The target was a bacterial protein of the NIPSNAP family. The site examined was a largely helical surface, bordered by strand and loop residues, that mixed charged and nonpolar side chains.

Target sequence: MYQLRIYKVNPEKREAFHDRFKNHAMRIMQKYEFSMVAMWESFTEHDLEFIYILDWPDIETMKIQWEAFLADQEWIDIKKKMDLDIGEPVLQVTDRILNPIEYSPISTIQVP

Starting binder, a 71-residue minibinder: SFSAEERIILQDILVALIKALMPVRAQMKKVKDRMAENGDSEEDVEELSILNTIDNYLSRPIDFLKSIVLT

Backbone model:
């Protein structure tokens, strides 16, 4: 199963957001066995969005590993420091469960 | 809409709730494993029912705070 994440990002904090995600969030997510499929950035007239897809074996594993990631002390400290220094760059999170569709050109995603 | 100080407090509460939930789920797994091995005793069924109730009470505010604190 796949998890779609859509972050609405404050455009004034774009660089700080990407630095945090690239240098910290991805590494700590790997510690908790997150399987990152892909990431995109989207600019609209009103919004900057960061979009990513995770692959999970099941919903119970997704919940356990997310809670472990959110309780990670290094991640907590990184978020608190950035919030105090410049304010939190992520304004809103959309989260959706995606199920593969058989007739899709890519119905299952293999990460090298 | 939340100030930096308010978000820090809400995040601390979220983390405390997650840390309280972890041992509940570990005990639920232990009870489920015992039931799978030995069959469903009345004591195990009652314990699992209590643990599920505690899990629900902790999970609801966790889900709410995740939506506010922005993970």
């Amino acid at each position: 199963m796949y998890q779609l994440r859509i972050y609405k990002v404050n455009p004034e904090k774009r660089e700080a957001f990407h630095d945090r995600f690239k240098n910290h969030a991805m590494r700590i997510m790997q510690k908790y066995e997150f399987s990152m499929v892909a990431m995109w950035e989207s600019f609209t007239e009103h919004d900057l969005e960061f979009i990513y897809i995770l692959d999970w074996p099941d919903i119970e594993t997704m919940k356990i590993q997310w809670e472990a990631f959110l309780a990670d002390q290094e991640w907590i400290d990184i978020k608190k420091k950035m919030d105090l220094d410049i304010g939190e760059p992520v304004l809103q999170v959309t989260d959706r469960i995606l199920n593969p569709i058989e007739y899709s050109p890519i119905s299952t995603i293999q990460v090298p | 809409s939340f100030s930096a100080e308010e978000r820090i407090i809400l995040q601390d509460i979220l983390v405390a709730l997650i840390k309280a939930l972890m041992p509940v789920r570990a005990q639920m797994k232990k009870v489920k494993d015992r039931m799978a091995e030995n069959g469903d005793s009345e004591e195990d069924v009652e314990e699992l029912s209590i643990l599920n109730t505690i899990d629900n009470y902790l999970s609801r505010p966790i889900d709410f705070l995740k939506s506010i604190v922005l993970t």

All structures and binding outcomes described here came from computed predictions of the interface, and none was measured. Each design was made from the best one so far, called the reference, and compared with it. The starting binder served as the initial reference and could not be placed on the target with confidence.

Design 1 introduced A26I in the binder's first helix, where Ala26 had no contacts that could be reliably assigned. The substitution was predicted to be helpful, and the design became the reference. Ile26 made no consistent contact with the target, so the contacts did not explain the gain.

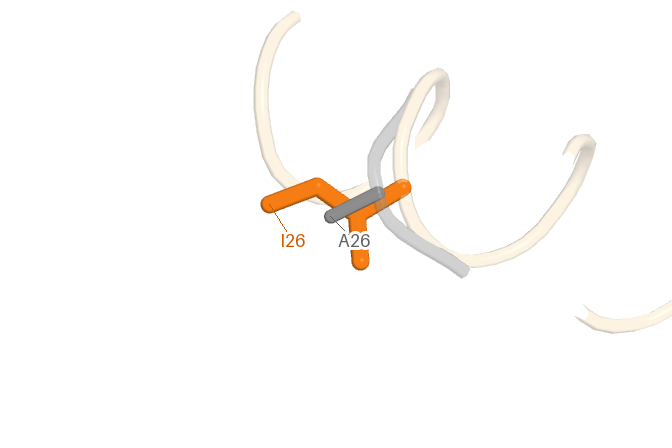
A26I, with no target residue near enough to draw; close-ups show the old side chain in gray, the new one in orange and target residues in blue. Only one of the repeated predictions is pictured each time, with dashes for its possible hydrogen bonds; the text counts only contacts that most of the models share.

Design 2 combined I8E/Q11W/V15I in the first helix. Binder Ile8 had rested against target Lys80 and Leu84, Gln11 had hydrogen-bonded to target Lys79, and Val15 had touched target Ala71 and Ile76. The set was predicted to be very harmful and was discarded. No reliable binding mode remained. Added charge and bulk along one helical face may have spoiled the fit, but no single substitution could be blamed.

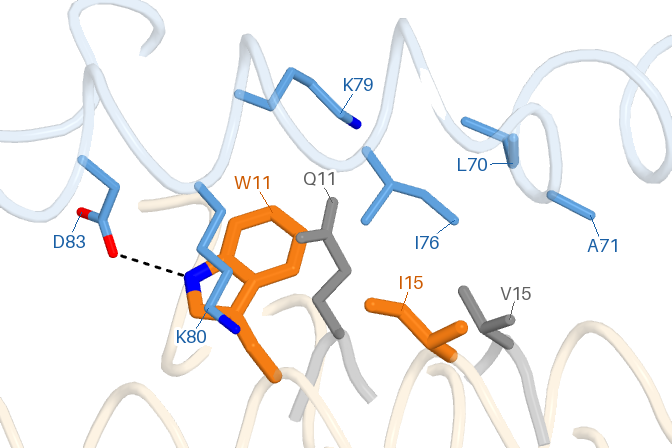
Q11W and V15I near target Leu70, Ala71, Ile76, Lys79, Lys80 and Asp83.

Design 3 carried K66R/L70E. Lys66, in the binder's second helix, had contacted target Leu70, while the binder's own Leu70, in the terminal loop, had lain against target Val90, Leu91 and Val93. The pair was predicted to be harmless but no improvement, and the reference stood. Binder Glu70 formed a salt bridge with target Arg5 but sat near target Asp95, and binder Arg66 also approached Arg5. Like-charge repulsion and the lost nonpolar contacts may have offset the new bridge.

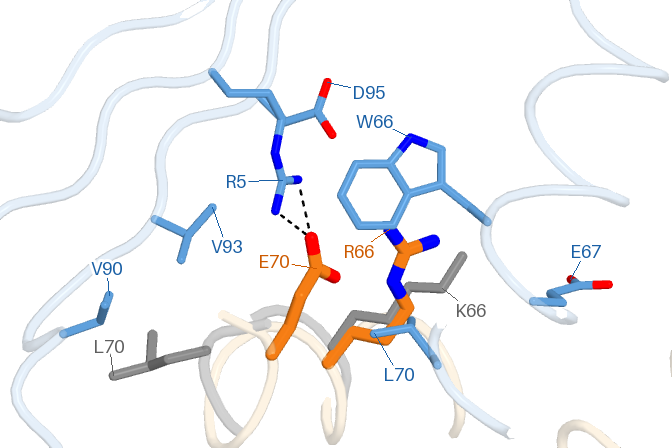
K66R and L70E near target Arg5, Trp66, Glu67, Leu70, Val90, Val93 and Asp95.

Design 4 made the single substitution Q11H at the binder residue that hydrogen-bonded to target Lys79. It was predicted to be severely harmful and was dropped. The binder no longer had a well-defined placement. A short, rigid ring may suit this position less well than a flexible chain.

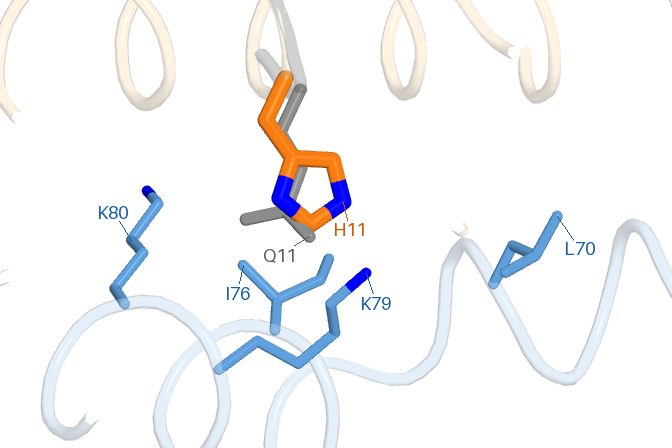
Q11H beside target Leu70, Ile76, Lys79 and Lys80.

In design 5, L70I altered the binder leucine that lay against target Val90, Leu91 and Val93. The prediction was essentially unchanged, so leucine stayed. Ile70 still touched both target valines, suggesting that a similar nonpolar side chain served about equally well.

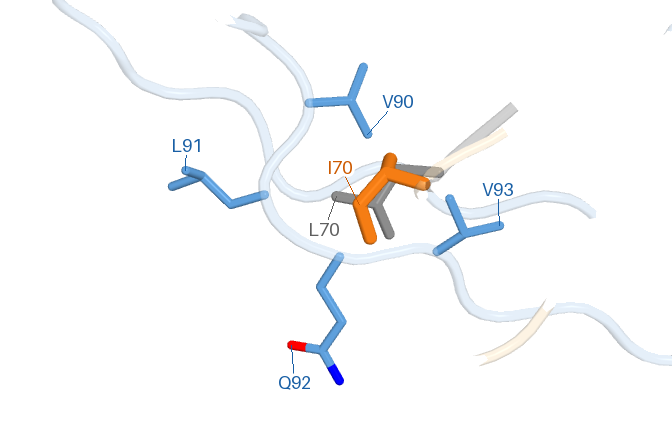
L70I beside target Val90, Leu91, Gln92 and Val93.

Design 6 replaced the same binder leucine through L70P. This was predicted to be helpful and gave a new reference. Pro70 contacted target Val90 and Leu91. Elsewhere, binder Lys19 replaced Val15 against target Ala71, and the Gln11 hydrogen bond disappeared, as did the contact of binder Lys66 with target Leu70. Proline may have stiffened the loop while preserving nonpolar contact.

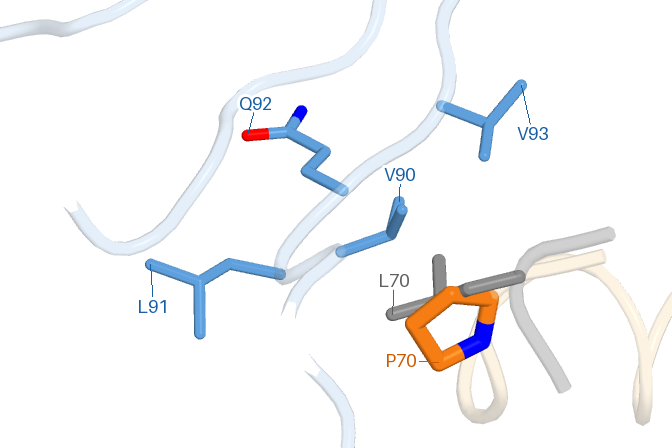
L70P beside target Val90, Leu91, Gln92 and Val93.

Design 7 introduced A4L near the start of the binder's first helix, where Ala4 touched target Asp83. The substitution was predicted to be harmful and was not kept. Leu4 reached target Leu84 as well as Asp83, but binder Ile8 lost its contacts with target Lys80 and Leu84. The larger side chain may have held this end of the helix away from the surface.

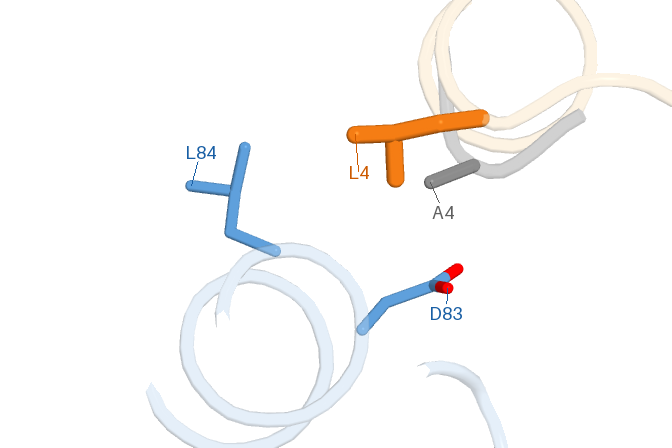
A4L next to target Asp83 and Leu84.

Design 8 combined A4Y/R7I/K19S. Binder Ala4 had touched target Asp83, Arg7 had formed a salt bridge with that aspartate, and Lys19 had contacted target Ala71. Together the substitutions were predicted to be very harmful and were rejected. The binder could not be positioned reliably. Bulk at position 4 and loss of the salt bridge were plausible causes, though neither was isolated.

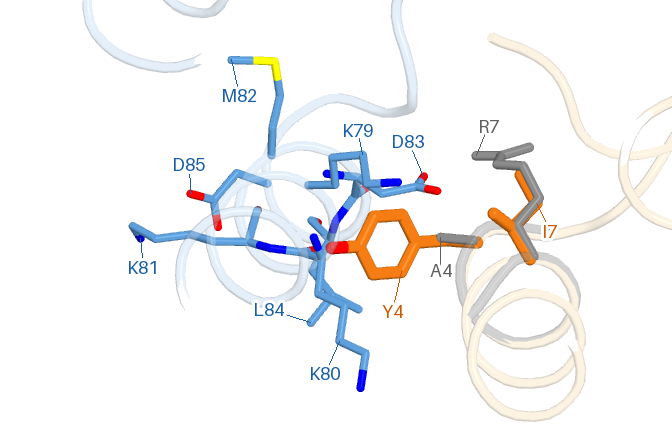
A4Y and R7I laid onto the reference pose, near target residues Lys79 to Asp85.

Design 9 carried R25L in the first helix. Binder Arg25 had formed a salt bridge with target Glu67 while lying close to the like charge of target Lys63. The exchange was predicted to be helpful and was carried forward. Leu25 settled against target Lys63 and Ile64. Target Lys63 also gained a salt bridge from binder Asp55 and a hydrogen bond from binder Ser59, while binder Lys66 paired with target Glu67. Trading repulsion for nonpolar contact probably outweighed the original bridge.

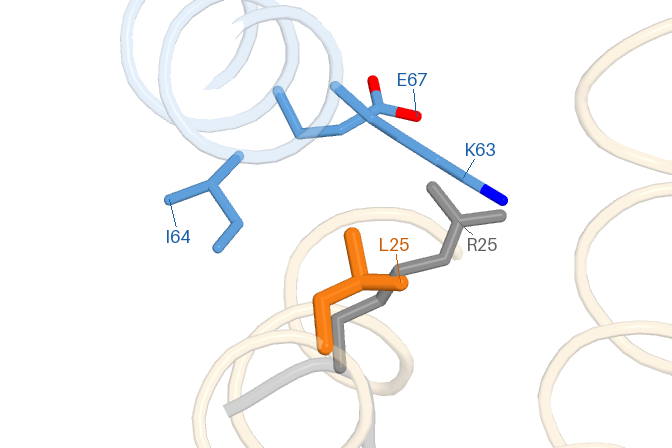
R25L near target Lys63, Ile64 and Glu67.

Design 10 paired L21H/T71D. Binder Leu21 had only grazed target Lys63 and Glu67, and the C-terminal Thr71 had touched target Leu70 and made a backbone hydrogen bond with target Arg5. Predicted to be helpful, the pair entered the reference. His21 hydrogen-bonded to target Glu67. Asp71 formed a salt bridge with target Arg5, hydrogen-bonded to target Tyr7, lay against target Trp66 and made backbone hydrogen bonds with target Trp75 and Lys79. The binder's Asp55 bridge was lost. Both new residues appeared to complement nearby charges, but their contributions could not be separated.

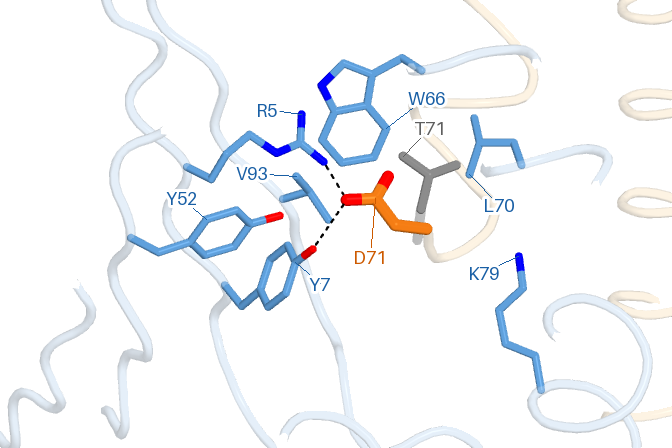
T71D among target Arg5, Tyr7, Trp66, Leu70 and Lys79.

In design 11, D12N removed the charge from binder Asp12, which had formed a salt bridge with target Lys80. It was predicted to be harmless, with no gain, and was not adopted. Asn12 had no persistent target contact, which suggested that this bridge contributed little.

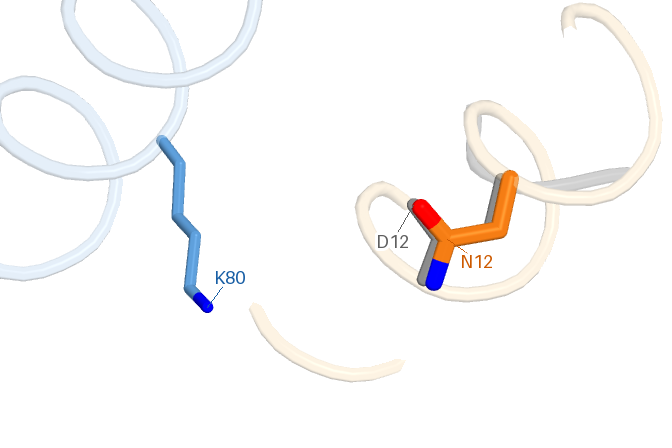
D12N beside target Lys80.

Design 12 combined R7Y/L25N/D71I. Binder Arg7 and Asp71 had formed salt bridges with target Asp83 and Arg5, respectively, and Leu25 had rested on target Lys63 and Ile64. The combination was predicted to be harmful, leaving the reference in place. Tyr7 of the binder only brushed Asp83, Asn25 exchanged its nonpolar contacts for a hydrogen bond to target Glu67, and Ile71 had only a backbone hydrogen bond with Arg5 and a contact with target Leu70. Any of these losses could have mattered.

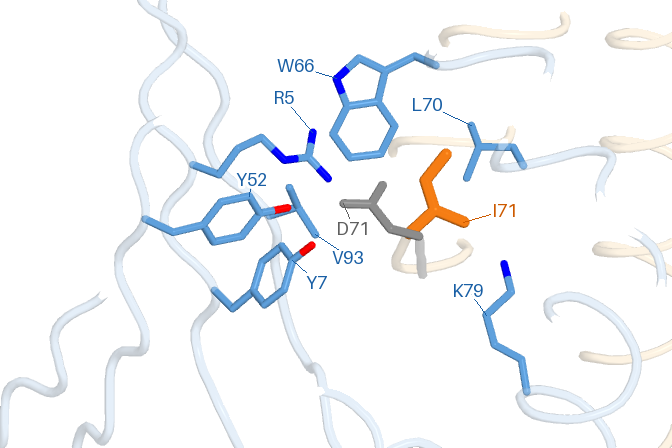
D71I among target Arg5, Tyr7, Trp66, Leu70 and Lys79.

Design 13 made the substitution K32R where binder Lys32 formed a salt bridge with target Glu60. The predicted effect was neutral, and lysine was retained. Arg32 preserved the bridge and lay against the glutamate, so either positive side chain seemed adequate.

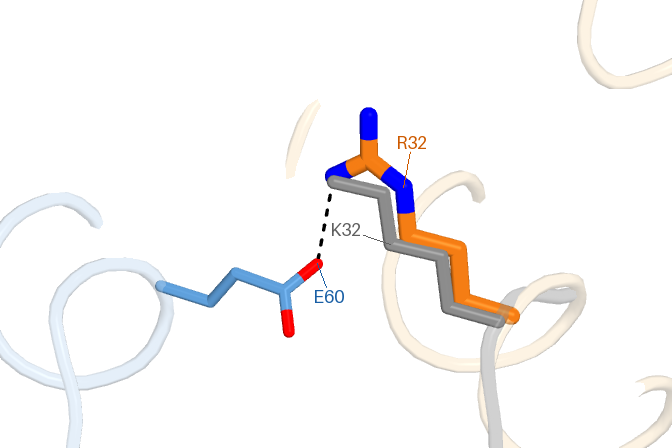
K32R beside target Glu60.

Design 14 introduced A4R, with binder Ala4 now touching both target Asp83 and Leu84. This was predicted to be harmful and was set aside. Arg4 hydrogen-bonded to the backbone of both residues and reached target Ile86. However, binder Val15 lost contact with target Ala71, and the Gln11 hydrogen bond to target Lys79, present again in the reference, was lost. As with leucine, extra bulk may have disturbed the seating of the helix.

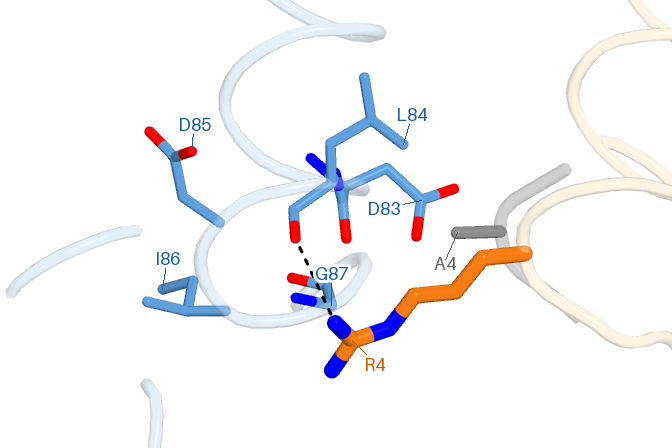
A4R near target Asp83, Leu84, Asp85, Ile86 and Gly87.

Design 15 placed the opposite charge at the same binder alanine through A4E. The prediction marked it as harmful, and alanine stayed. Glu4 touched only target Leu84, and the Gln11 hydrogen bond was again lost. Since nonpolar, positive and negative replacements had all fared worse, size was the likeliest common cause.

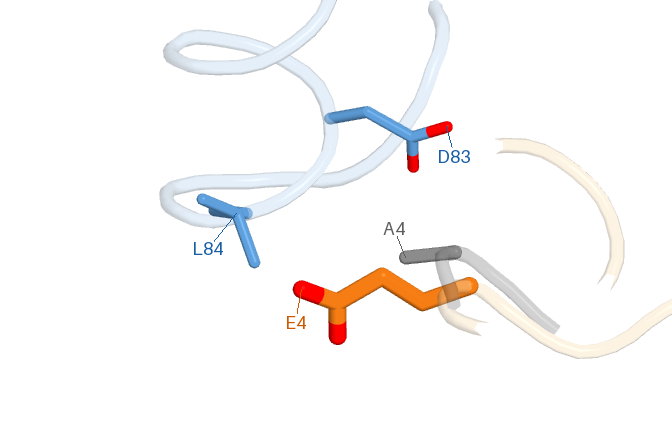
A4E next to target Asp83 and Leu84.

Design 16 carried I8E alone, at the binder isoleucine that rested against target Lys80 and Leu84. It was predicted to be harmful and was not retained. Glu8 formed a salt bridge with Lys80 but no longer touched Leu84, and the binder also lost its Gln11 hydrogen bond and the contact of Lys29 with target Glu60. Nonpolar contact here was apparently worth more than an added charge pair.

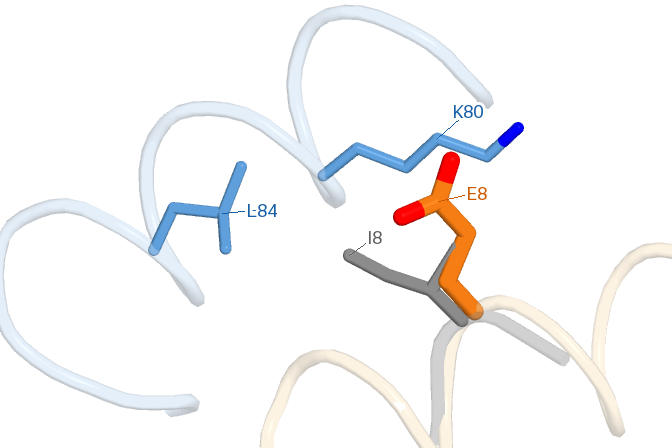
I8E beside target Lys80 and Leu84.

Design 17 combined Q11M/L14R/M22I in the first helix. Binder Gln11 had hydrogen-bonded to target Lys79, Leu14 had made no consistent target contact, and Met22 had touched target Glu67 and Ala68. The set was predicted to be helpful and became the reference. Met11 lay along target Lys79 and Lys80, Arg14 grazed target Leu70, and Ile22 stayed against Glu67, while binder Asp71 lost its contacts with target Tyr7. Methionine, flexible like glutamine, may have suited the hydrocarbon stems of the lysines, although the gain could not be assigned to one substitution.

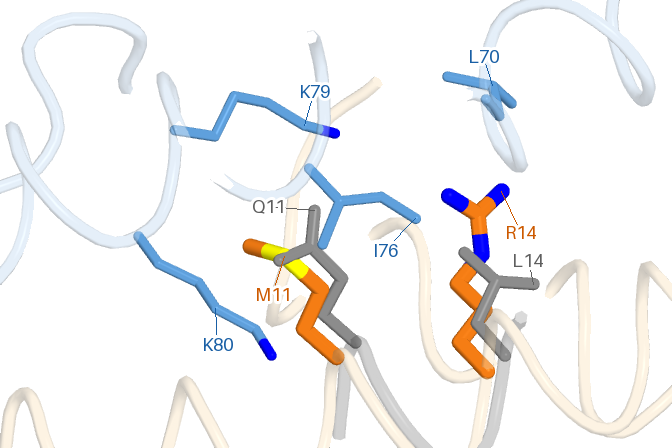
Q11M and L14R near target Leu70, Ile76, Lys79 and Lys80.

Design 18 paired M11V/L25F. Binder Met11 had contacted target Lys79 and Lys80, and Leu25 had contacted target Lys63, Ile64 and Glu67. A strongly harmful effect was predicted, and the pair was discarded. Val11 made no lasting target contact. Phe25 touched target Glu60, Lys63 and Ile64, but binder Ile26 and Lys29 both lost Ile64, and Lys29 also lost Glu60. Valine may have been too short, the ring may have crowded its neighbors, or both.

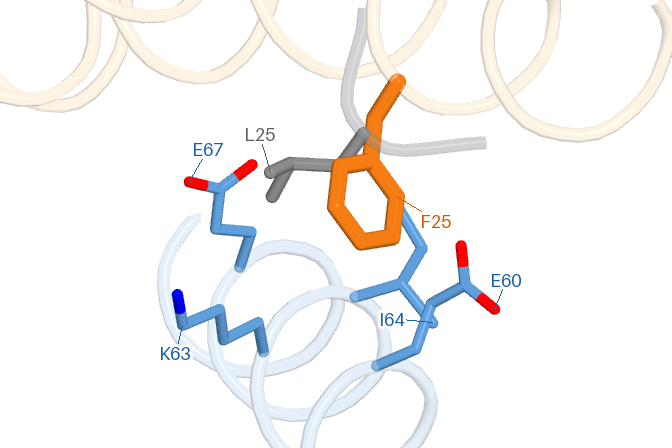
L25F near target Glu60, Lys63, Ile64 and Glu67.

Design 19 carried A4R/I18F. Binder Ala4 had touched target Asp83 and Leu84, and Ile18 had lain against target Glu67 and Leu70. The pair was predicted to be harmful and was not adopted. Arg4 touched only Leu84, while Phe18 extended to target Ala71 and binder Leu25 lost contact with Glu67. Because A4R alone had been unfavorable in an earlier reference, the effect of phenylalanine remained uncertain.

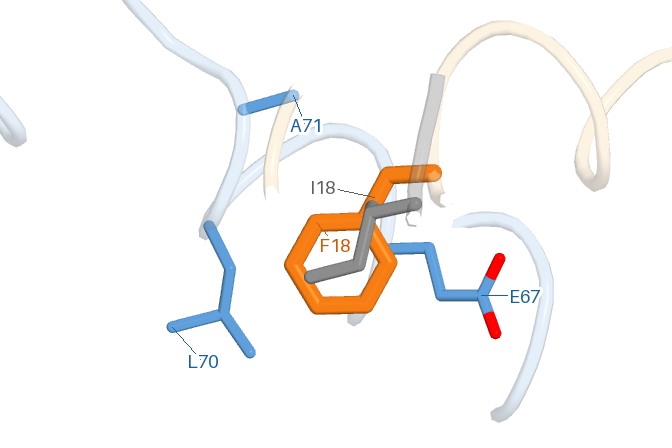
I18F near target Glu67, Leu70 and Ala71.

Design 17 was the best overall, carrying A26I/L70P/R25L/L21H/T71D/Q11M/L14R/M22I. It was predicted to bind far better than the starting binder, and its interface was modelled with confidence.

Final binder: SFSAEERIILMDIRVALIKAHIPVLIQMKKVKDRMAENGDSEEDVEELSILNTIDNYLSRPIDFLKSIVPD

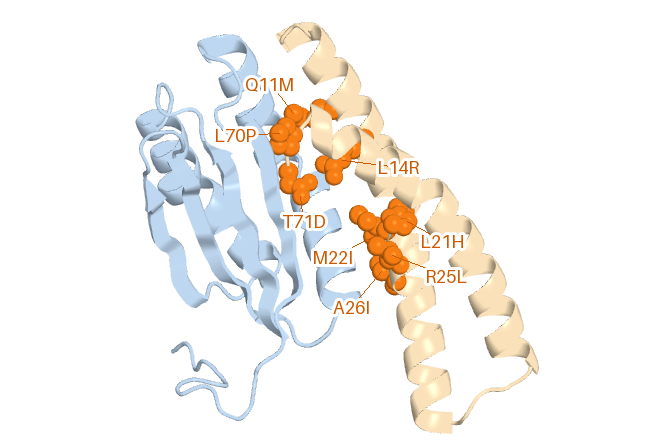
The whole final complex, with the target in pale blue, the binder in pale orange and side chains that differ from the start as orange spheres.

For this target, the predictions favored a binder whose first helix carried most of the interface. At its N-terminal end, they favored a small residue at position 4 against target Asp83 and Leu84, and a nonpolar one at position 8 against target Lys80 and Leu84. Position 11 suited a long, flexible side chain beside target Lys79 and Lys80. Binder Val15, Ile18, Lys19 and Ile22 covered target Ile76, Leu70, Ala71 and Glu67. Further along, the predictions favored leucine at position 25 against target Lys63 and Ile64, and isoleucine at position 26, which touched Ile64 in the final model.

The favored polar contacts were binder Arg7 with target Asp83, His21 with target Glu67, lysine or arginine at position 32 with target Glu60, and Asp71 with target Arg5. Of these, positions 7, 21 and 71 were changed only alongside other substitutions, and the additional bridge from binder Asp12 appeared dispensable. In the terminal loop, proline was preferred at position 70, against target Val90.

The predictions argued against larger residues at binder position 4, glutamate at 8, histidine at 11 and arginine at 25, near target Lys63. With less certainty, they also disfavored tryptophan or valine at 11 and asparagine or phenylalanine at 25. A new salt bridge or hydrogen bond was not favored when it came at the expense of existing nonpolar contacts along the helix.